The target is the B5 domain of the phenylalanine--tRNA ligase beta subunit from Helicobacter pylori.

Target sequence: LKDRTLTFQLEDITEILGLAVEKEKIQGILKNLGFKVSVKEPNSKPQILEVIAPNFRHDIKTIQDIAEEILRFVGIDNLVS

Starting antibody Fv, with the heavy chain (HC) and light chain (LC) each numbered sequentially: VH: QVQLQESGPGLVKPSETLSLTCTVSGFSDGDYAHHWVRQAPGKGLEWLGVINILRYAFYNTPFTSRLTISVDTSKNQFSLKLSSVTAADTAVYYCARNAYRSLAHWGQGTLVTVSS VL: EIVLTQSPDFQSVTPKEKVTITCRASQSSSSPVHWYQQKPDQSPKLLIKHTSKLESGIPSRFSGSGSGTDFTLTINSLEAEDAATYYCQQAGENGITFGQGTKLEIK

This is the structural model for those sequences.
Amino acid sequence: LKDRTLTFQLEDITEILGLAVEKEKIQGILKNLGFKVSVKEPNSKPQILEVIAPNFRHDIKTIQDIAEEILRFVGIDNLVS
Amino acid sequence: QVQLQESGPGLVKPSETLSLTCTVSGFSDGDYAHHWVRQAPGKGLEWLGVINILRYAFYNTPFTSRLTISVDTSKNQFSLKLSSVTAADTAVYYCARNAYRSLAHWGQGTLVTVSS
Amino acid sequence: EIVLTQSPDFQSVTPKEKVTITCRASQSSSSPVHWYQQKPDQSPKLLIKHTSKLESGIPSRFSGSGSGTDFTLTINSLEAEDAATYYCQQAGENGITFGQGTKLEIK
């Protein structure tokens, strides 16, 4: 019924992944997966992202879930697991 | 309060596999990514790779075919294996903890010499 | 791939001098730069995090600044104990990169 909204700092993704990903790439990845992404207070430091997950994505509850979605498209040139 | 300690053989023969363990001890207030960094004698710091909070490993490009980083959470241990070593792999090897996007905690380092 | 180039590679300095070390990234990034000090036979020690934030326990004579591609570490009044090699570091999507290092010696 209702989409889930998550708010987090861009730097939190870097902390989880141990890699830095540019804001534009994060936005592109998430938008291609069906998420709505916006930047709250775009001139602030740190930058804050607001991400709205479609209601059918029951697996998206925390920022770590968002980071895992991003992970699939980051560092694709480097072998993972 | 948190301490990182590298351990493993100090001498490895060419073409063999270098194997190191980083043991994390002391109180930790959460999960962190852990990195391996090395330094050849008289040279600068070289990043090898990271195992992140989600337990995925990423490797510096020159090492992707030779390097494996893993974690054993039951022992608070992070492992590095570097295969097919040559004299160019002689270095001090450090493990380091990524906290707040920086490498705030480092082990003391362990010298590994690759020699016949 | 981002390359960090430090300047100078080496500098012989007199106590009480102001010392500036630069770190130039090959590409602009929103990621901050961190600075580490390494004394002989020791592990690197974090000095400055997030470009300009002094790590706890580090003397206030150390400071950092910069943005985009150009970053600096400044030691306002050098002490003998500051003789060390200094590294900048930045994270990107292909991992982290260190500068080649700047060695400071006391005259």
């Amino acid at each position: 019924l209702k989409d889930r909204t998550l708010t987090f700092q861009l730097e939190d993704i870097t902390e989880i992944l141990g890699l830095a990903v540019e804001k534009e790439k994060i936005q592109g990845i998430l938008k291609n997966l069906g998420f709505k992404v916006s930047v709250k207070e775009p001139n602030s430091k740190p930058q804050i992202l607001e991400v709205i997950a479609p209601n059918f994505r029951h697996d998206i509850k925390t920022i770590q879930d968002i980071a895992e979605e991003i992970l699939r498209f980051v560092g694709i040139d480097n072998l993972v697991s | 309060q948190v301490q990182l300690q590298e351990s493993g053989p100090g001498l490895v023969k060419p073409s063999e596999t270098l194997s190191l363990t980083c043991t994390v001890s002391g109180f930790s207030d959460g999960d962190y990514a852990h990195h391996w960094v090395r330094q050849a004698p008289g040279k600068g710091l070289e990043w090898l790779g990271v195992i992140n909070i989600l337990r995925y490993a990423f490797y510096n490009t020159p090492f992707t075919s030779r390097l494996t980083i893993s974690v054993d959470t039951s022992k608070n241990q992070f492992s590095l294996k570097l295969s097919s070593v040559t004299a160019a792999d002689t270095a001090v090897y450090y493990c380091a903890r990524n906290a707040y996007r920086s490498l705030a905690h480092w082990g003391q380092g362990t010298l590994v010499t690759v020699s016949s | 791939e981002i390359v960090l180039t430090q300047s100078p590679d080496f500098q012989s300095v007199t106590p009480k001098e102001k010392v500036t070390i630069t770190c130039r990234a090959s590409q602009s990034s929103s990621s901050p730069v961190h600075w580490y000090q390494q004394k002989p036979d020791q592990s690197p020690k974090l000095l400055i995090k997030h470009t300009s934030k002094l790590e706890s326990g580090i003397p206030s004579r150390f400071s950092g600044s910069g943005s985009g591609t150009d970053f600096t570490l400044t030691i306002n009044s050098l002490e003998a104990e500051d003789a060390a090699t200094y590294y900048c570091q930045q994270a990107g999507e292909n991992g982290i990169t260190f500068g080649q290092g700047t060695k400071l010696e006391i005259k």

Every structure and every verdict on binding here comes from prediction, and none has been measured.

We begin with HC Arg101Tyr, using the starting antibody as our template. This arginine in CDR-H3 lies against target Glu11 and Thr14, and its backbone hydrogen-bonds to Glu15. The mutation is expected to make little difference, so the template stands. Tyrosine hydrogen-bonds to target Thr14 and rests on Thr14 and Ala20, apparently an even trade.

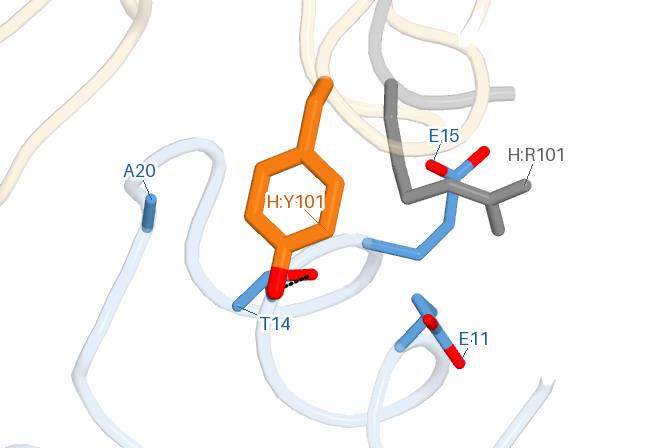
HC Arg101Tyr, with the old side chain in gray, the new one in orange, and target Glu11, Thr14, Glu15 and Ala20 in blue. The close-ups each come from a single predicted structure, whose polar contacts are dashed; the text counts only contacts that most of the models share.

Over in CDR-L3, LC Glu93Trp replaces a glutamate that pairs backbone to backbone with target Ala20 and lies along Lys25, forming a salt bridge. This is expected to hurt, and we keep the glutamate. The mutant cannot be placed reliably, but a bulky neutral ring is probably a poor substitute for an acid facing a lysine.

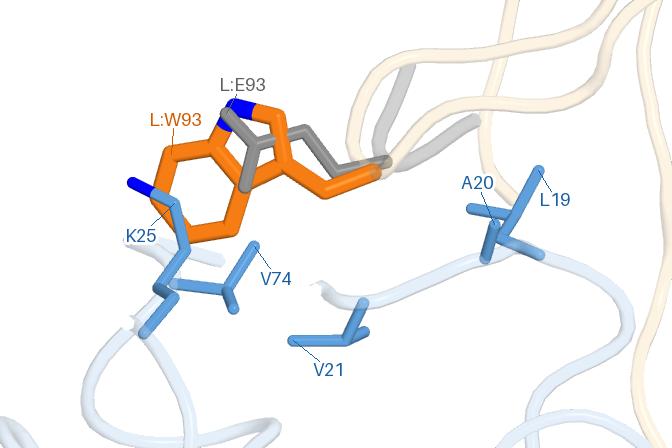
LC Glu93Trp with target Ala20, Val21, Lys25 and Val74.

Next door is LC Gly92Ser. The glycine also shares a backbone hydrogen bond with target Ala20. Serine is expected to help, and this mutant becomes the template. The bond is unchanged, so the contacts don't explain the gain. Perhaps serine, being less flexible, steadies the loop.

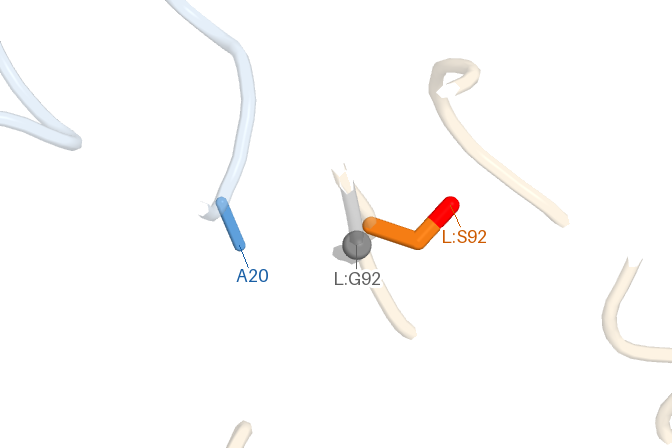
LC Gly92Ser beside target Ala20.

Further along that loop, LC Ile96Leu changes a residue with no consistent target contact. The expected effect is neutral, and isoleucine stays. Leucine finds no lasting contact either, so the target probably has little way to tell these similar side chains apart.

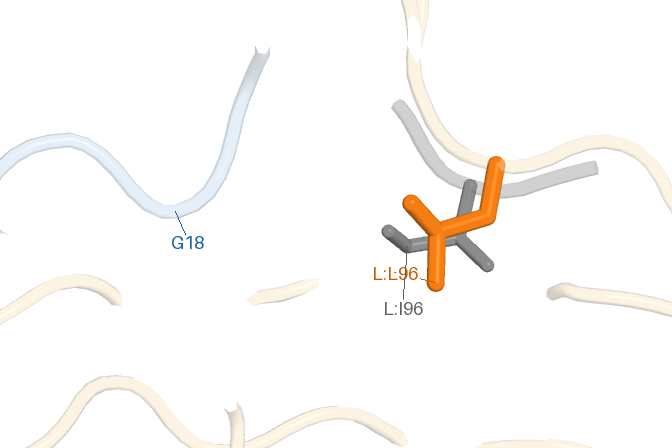
LC Ile96Leu with target Gly18.

Now consider HC Leu54His in CDR-H2, where the leucine nestles among Ile16, Gln64, Ala67 and Glu68 on the target's helices. The mutation is expected to hurt badly, and we discard it. No dependable binding arrangement emerges. A flat, polar ring likely fits poorly where leucine's branched hydrocarbon meets the nonpolar parts of those residues.

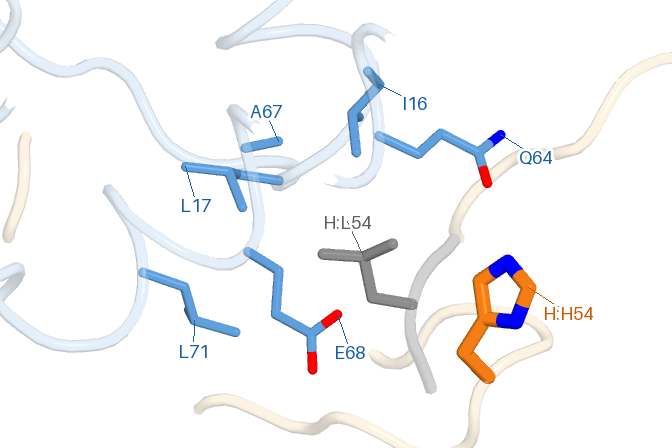
HC Leu54His laid onto the template's pose, among target Ile16, Gln64, Ala67 and Glu68.

HC Ile53Pro alters the neighboring residue, which leans on target Ile16 and joins it through a backbone hydrogen bond. Here too the mutation is expected to hurt a great deal, so isoleucine remains. Proline only grazes target Ile16, and a backbone bond from HC Tyr59 to target Asn78, regained in this mutant, doesn't compensate. Proline has no amide hydrogen and restricts backbone shape, either of which could break the pairing.

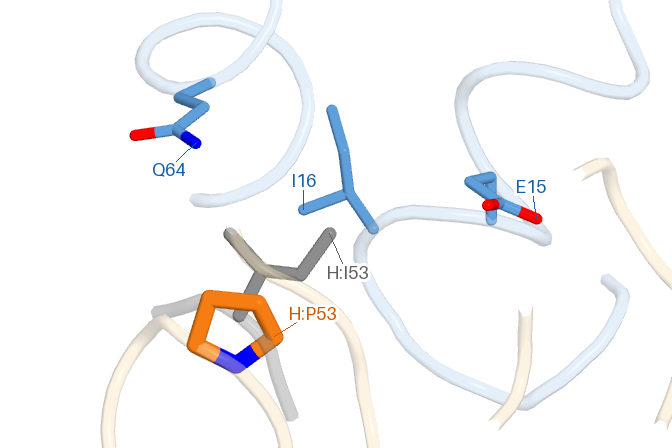
HC Ile53Pro with target Glu15, Ile16 and Gln64.

Back in CDR-H3, HC Ala99Ser adds a hydroxyl to a residue that just brushes target Glu15. It is expected to help, and we carry it into the template. Serine itself makes no closer contact, but HC Tyr100 gains a hydrogen bond to target Asp12. The benefit may therefore be indirect, through a small adjustment of the loop.

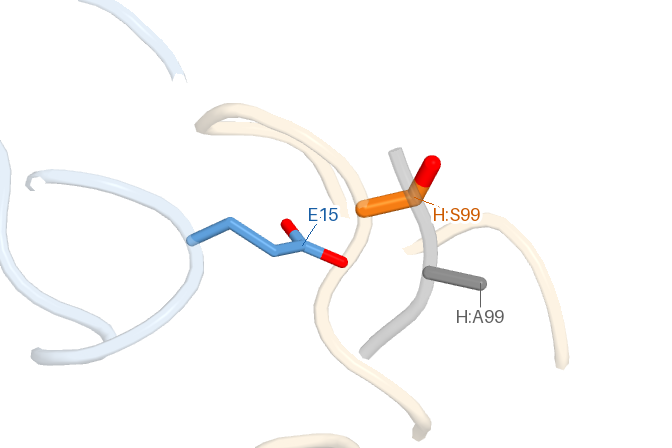
HC Ala99Ser near target Glu15.

What about that tyrosine? HC Tyr100Leu replaces a residue that lies across target Glu11 and Glu15, hydrogen-bonds to Asp12, and bonds to Glu15 through its backbone. Leucine is expected to hurt and is left behind. Only the backbone bond survives, which suggests that leucine cannot cover this helix surface as a broad ring does.

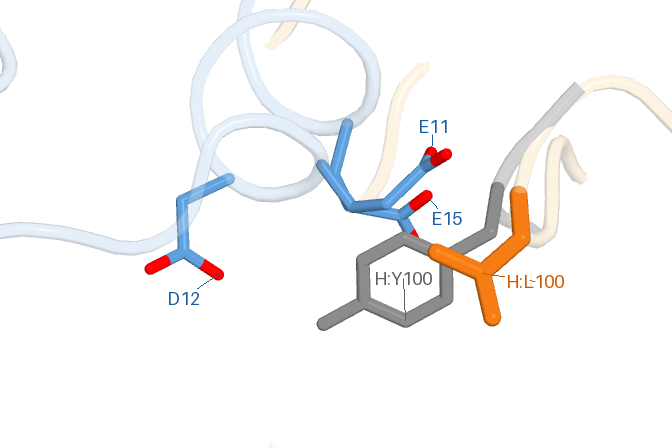
HC Tyr100Leu facing target Glu11, Asp12 and Glu15.

HC Asn52Met takes us to a CDR-H2 asparagine that sits against target Leu17 and hydrogen-bonds to its backbone. We expect this one to hurt severely, and the template is unchanged. The prediction gives no trustworthy complex. Methionine is longer and lacks the amide, so it plausibly fails to fit this close to the target's main chain.

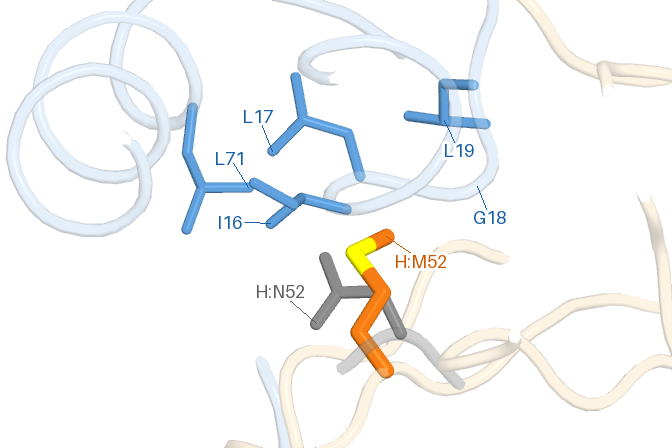
HC Asn52Met laid onto the template's pose, near target Ile16, Leu17, Gly18 and Leu19.

With LC Glu93Thr we return to the glutamate that pairs with target Ala20 and forms the salt bridge to Lys25. Threonine is expected to hurt greatly, so it goes no further. It preserves the backbone bond and settles against target Val21 and Val74, but loses Lys25. Together with the tryptophan mutant, this points to the charge pair as something extra packing doesn't replace.

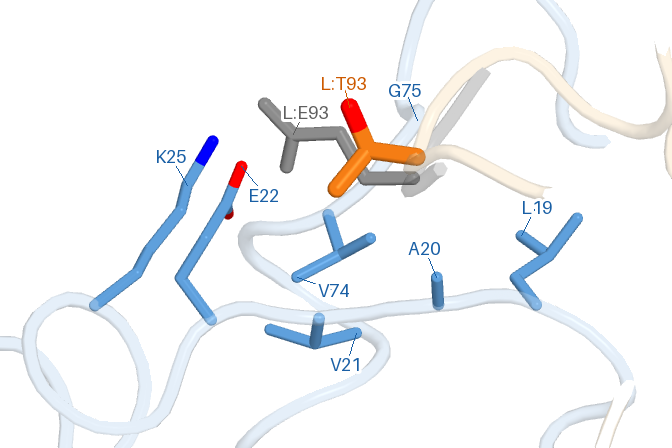
LC Glu93Thr with target Ala20, Val21, Lys25 and Val74.

HC Tyr59Trp enlarges a CDR-H2 residue whose backbone hydrogen-bonds to target Asn78. The mutation is expected to hurt, and tyrosine stays. Tryptophan rests on target Val80, and the Asn78 bond is gone. Accommodating the larger ring may shift the backbone at this edge of the interface.

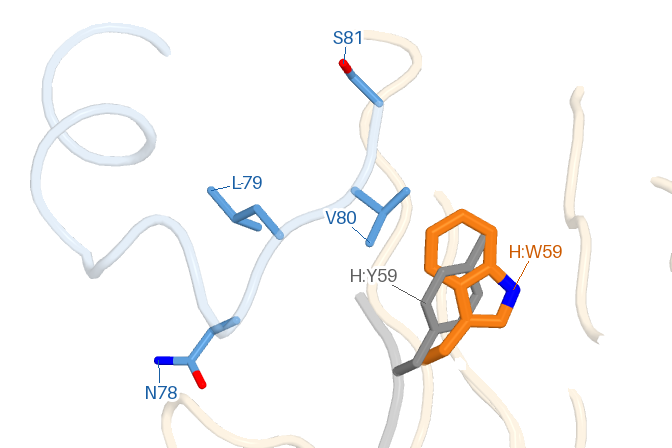
HC Tyr59Trp alongside target Asn78, Leu79, Val80 and Ser81.

HC Arg101Gly removes a side chain altogether. In the current template, the arginine forms a salt bridge with target Glu11 and contacts Thr14 and Ala20. Its removal is expected to help, giving us a new template. Glycine scarcely reaches target Thr14, but HC Asn98 now hydrogen-bonds to that residue's backbone, and LC Ser29 and the backbone of LC Ser30 bond to target Glu22. Meanwhile, HC Tyr100 loses its bond to target Asp12. Since tyrosine here was no better than arginine, shedding bulk or gaining flexibility may be what lets the surrounding loops settle.

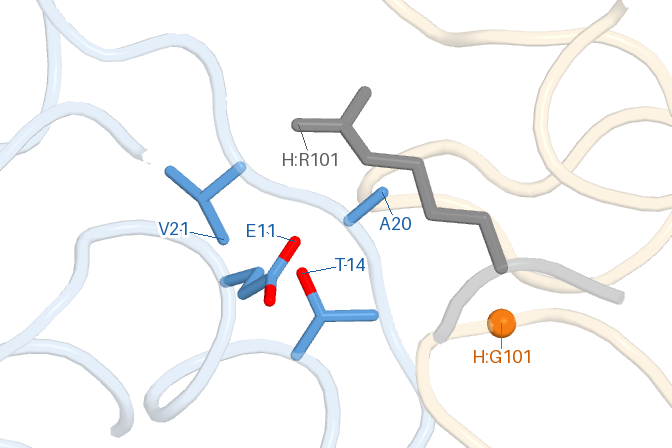
HC Arg101Gly with target Glu11, Thr14, Ala20 and Val21.

In CDR-L1, LC Ser31Leu changes a serine in glancing contact with target Ala20 and Glu22. Binding is expected to stay about level, and we retain serine. Leucine presses more closely on both residues, but LC Ser29 loses its hydrogen bond to target Glu22, so gain and loss may cancel.

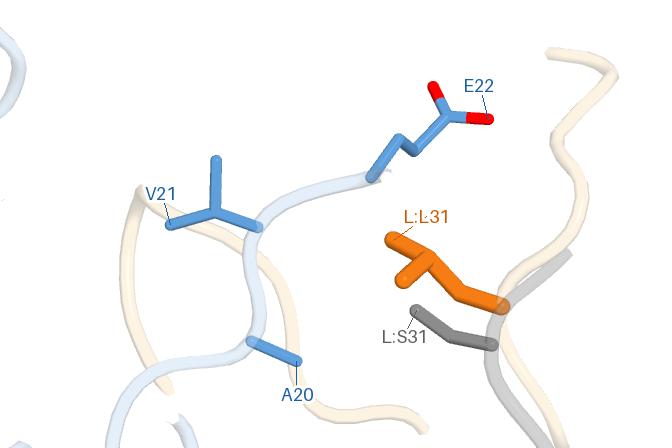
LC Ser31Leu beside target Ala20, Val21 and Glu22.

HC Tyr59His revisits the CDR-H2 tyrosine, which by now only skims target Asn78. It is expected neither to help nor to hurt, and the template holds. Like tryptophan, histidine reaches target Val80, so that contact seems to be worth little. It may be tolerated because it is smaller, or because this template has no Asn78 bond to lose.

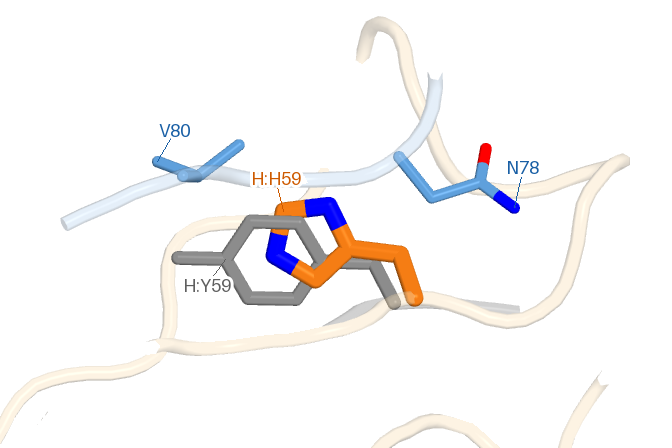
HC Tyr59His with target Asn78 and Val80.

LC Gly95Glu puts an acid into CDR-L3, where glycine makes only faint contact with target Leu19. No real change is expected, and we keep glycine. The glutamate is just as loosely engaged. HC Trp47 and LC Ile96 close in on target Leu19, and LC Glu93 on target Val21, but the loss of the bond from LC Ser29 to target Glu22 may offset this.

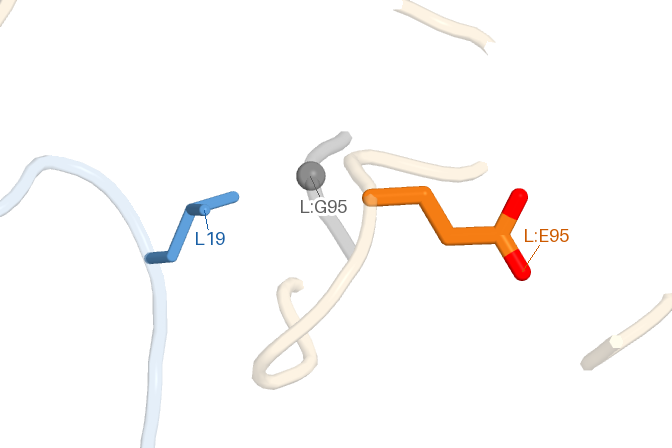
LC Gly95Glu near target Leu19.

Next comes HC Asn52Trp. In this template the asparagine still sits against target Leu17, though without the hydrogen bond. Tryptophan is expected to hurt sharply and is dropped. As with methionine, there is no reliable placement to inspect. With no bond at stake this time, a shortage of room is the likelier explanation for both mutants.

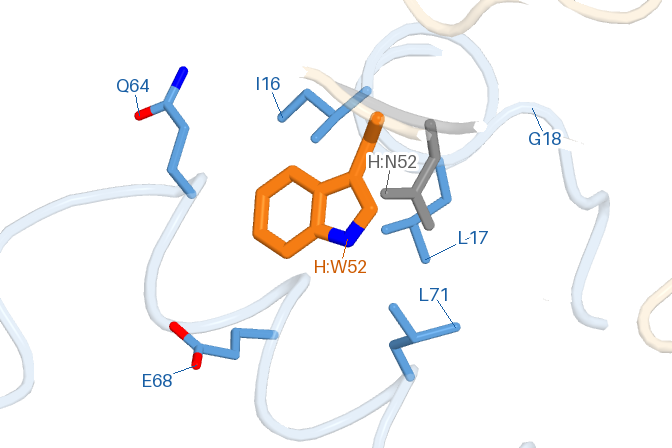
HC Asn52Trp among target Ile16, Leu17, Gly18 and Leu71.

HC Tyr100Phe takes the hydroxyl off the CDR-H3 residue that covers target Glu11 and Glu15 and makes a backbone bond to Glu15. The expected result is a tie, so tyrosine remains. Phenylalanine preserves all of those contacts. Set beside the leucine mutant, this suggests that the ring matters and that the hydroxyl is dispensable in this template.

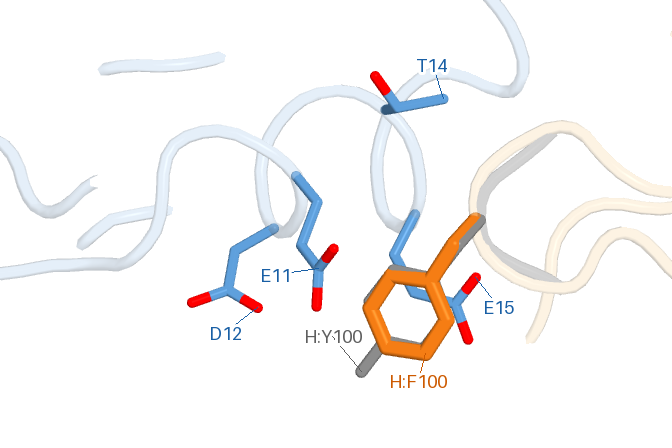
HC Tyr100Phe facing target Glu11, Asp12, Thr14 and Glu15.

LC Ser31His goes back to the serine that lightly touches target Ala20 and Glu22. It is expected to leave binding much as it is, and is not adopted. Histidine hydrogen-bonds to the backbone of target Ala20 and lies along Ala20, Val21 and Glu22. As with leucine, though, LC Ser29 lets go of target Glu22, so a larger residue here seems to gain contacts at a neighbor's expense.

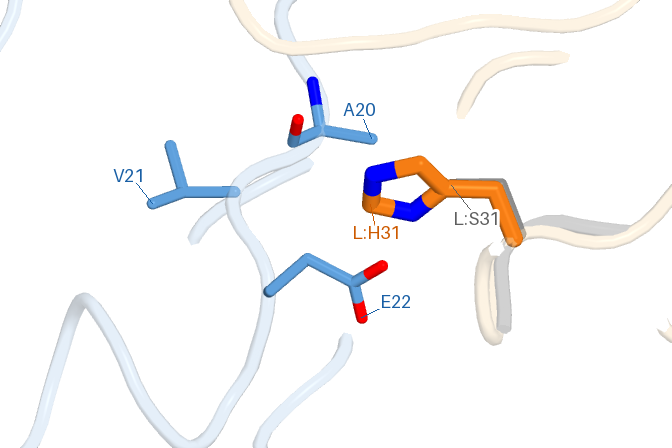
LC Ser31His beside target Ala20, Val21 and Glu22.

The best design in the series is therefore LC Gly92Ser + HC Ala99Ser + HC Arg101Gly. Together these mutations are expected to help greatly relative to the start, and the interface is predicted with confidence.

Its sequence is: VH: QVQLQESGPGLVKPSETLSLTCTVSGFSDGDYAHHWVRQAPGKGLEWLGVINILRYAFYNTPFTSRLTISVDTSKNQFSLKLSSVTAADTAVYYCARNSYGSLAHWGQGTLVTVSS VL: EIVLTQSPDFQSVTPKEKVTITCRASQSSSSPVHWYQQKPDQSPKLLIKHTSKLESGIPSRFSGSGSGTDFTLTINSLEAEDAATYYCQQASENGITFGQGTKLEIK

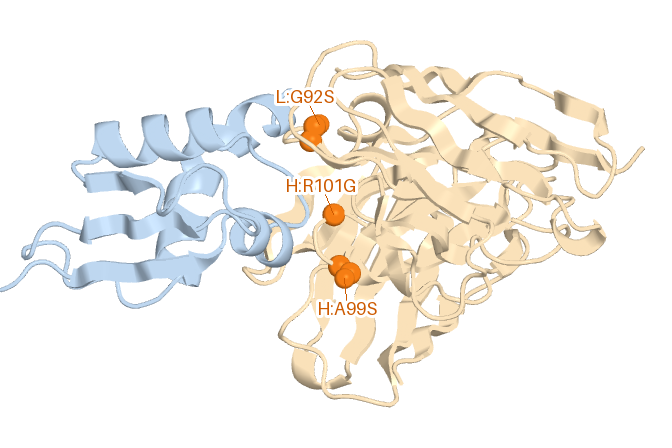
The whole complex, with the target in pale blue, the binder in pale orange, and LC Gly92Ser + HC Ala99Ser + HC Arg101Gly marked by orange spheres.

So what does this target want? In CDR-H2, the predictions favor a compact asparagine at HC 52 against target Leu17, an isoleucine at HC 53 that can pair with the backbone of target Ile16, and an aliphatic leucine at HC 54 between the target's helices. HC Tyr56 and Phe58 extend that patch over target Leu71, although neither is varied here.

In CDR-H3, they favor an aromatic ring at HC 100 over target Glu11 and Glu15, flanked by serine at HC 99 and glycine at HC 101, with HC Asn98 bonding to target Thr14 and Glu15. On the light chain, they favor serine at LC 92 and glutamate at LC 93, both paired with the backbone of target Ala20 and with the acid reaching Lys25, while LC Ser29 and Ser30 hold target Glu22.

The changes predicted to cost binding are longer or bulkier residues at HC 52, proline at HC 53, histidine at HC 54, tryptophan at HC 59, loss of the ring at HC 100, and loss of the charge at LC 93. Added contact at LC 31 brings no expected gain. Overall, the predictions favor keeping the main contact residues intact and placing small residues beside them, probably because these help the loops sit well.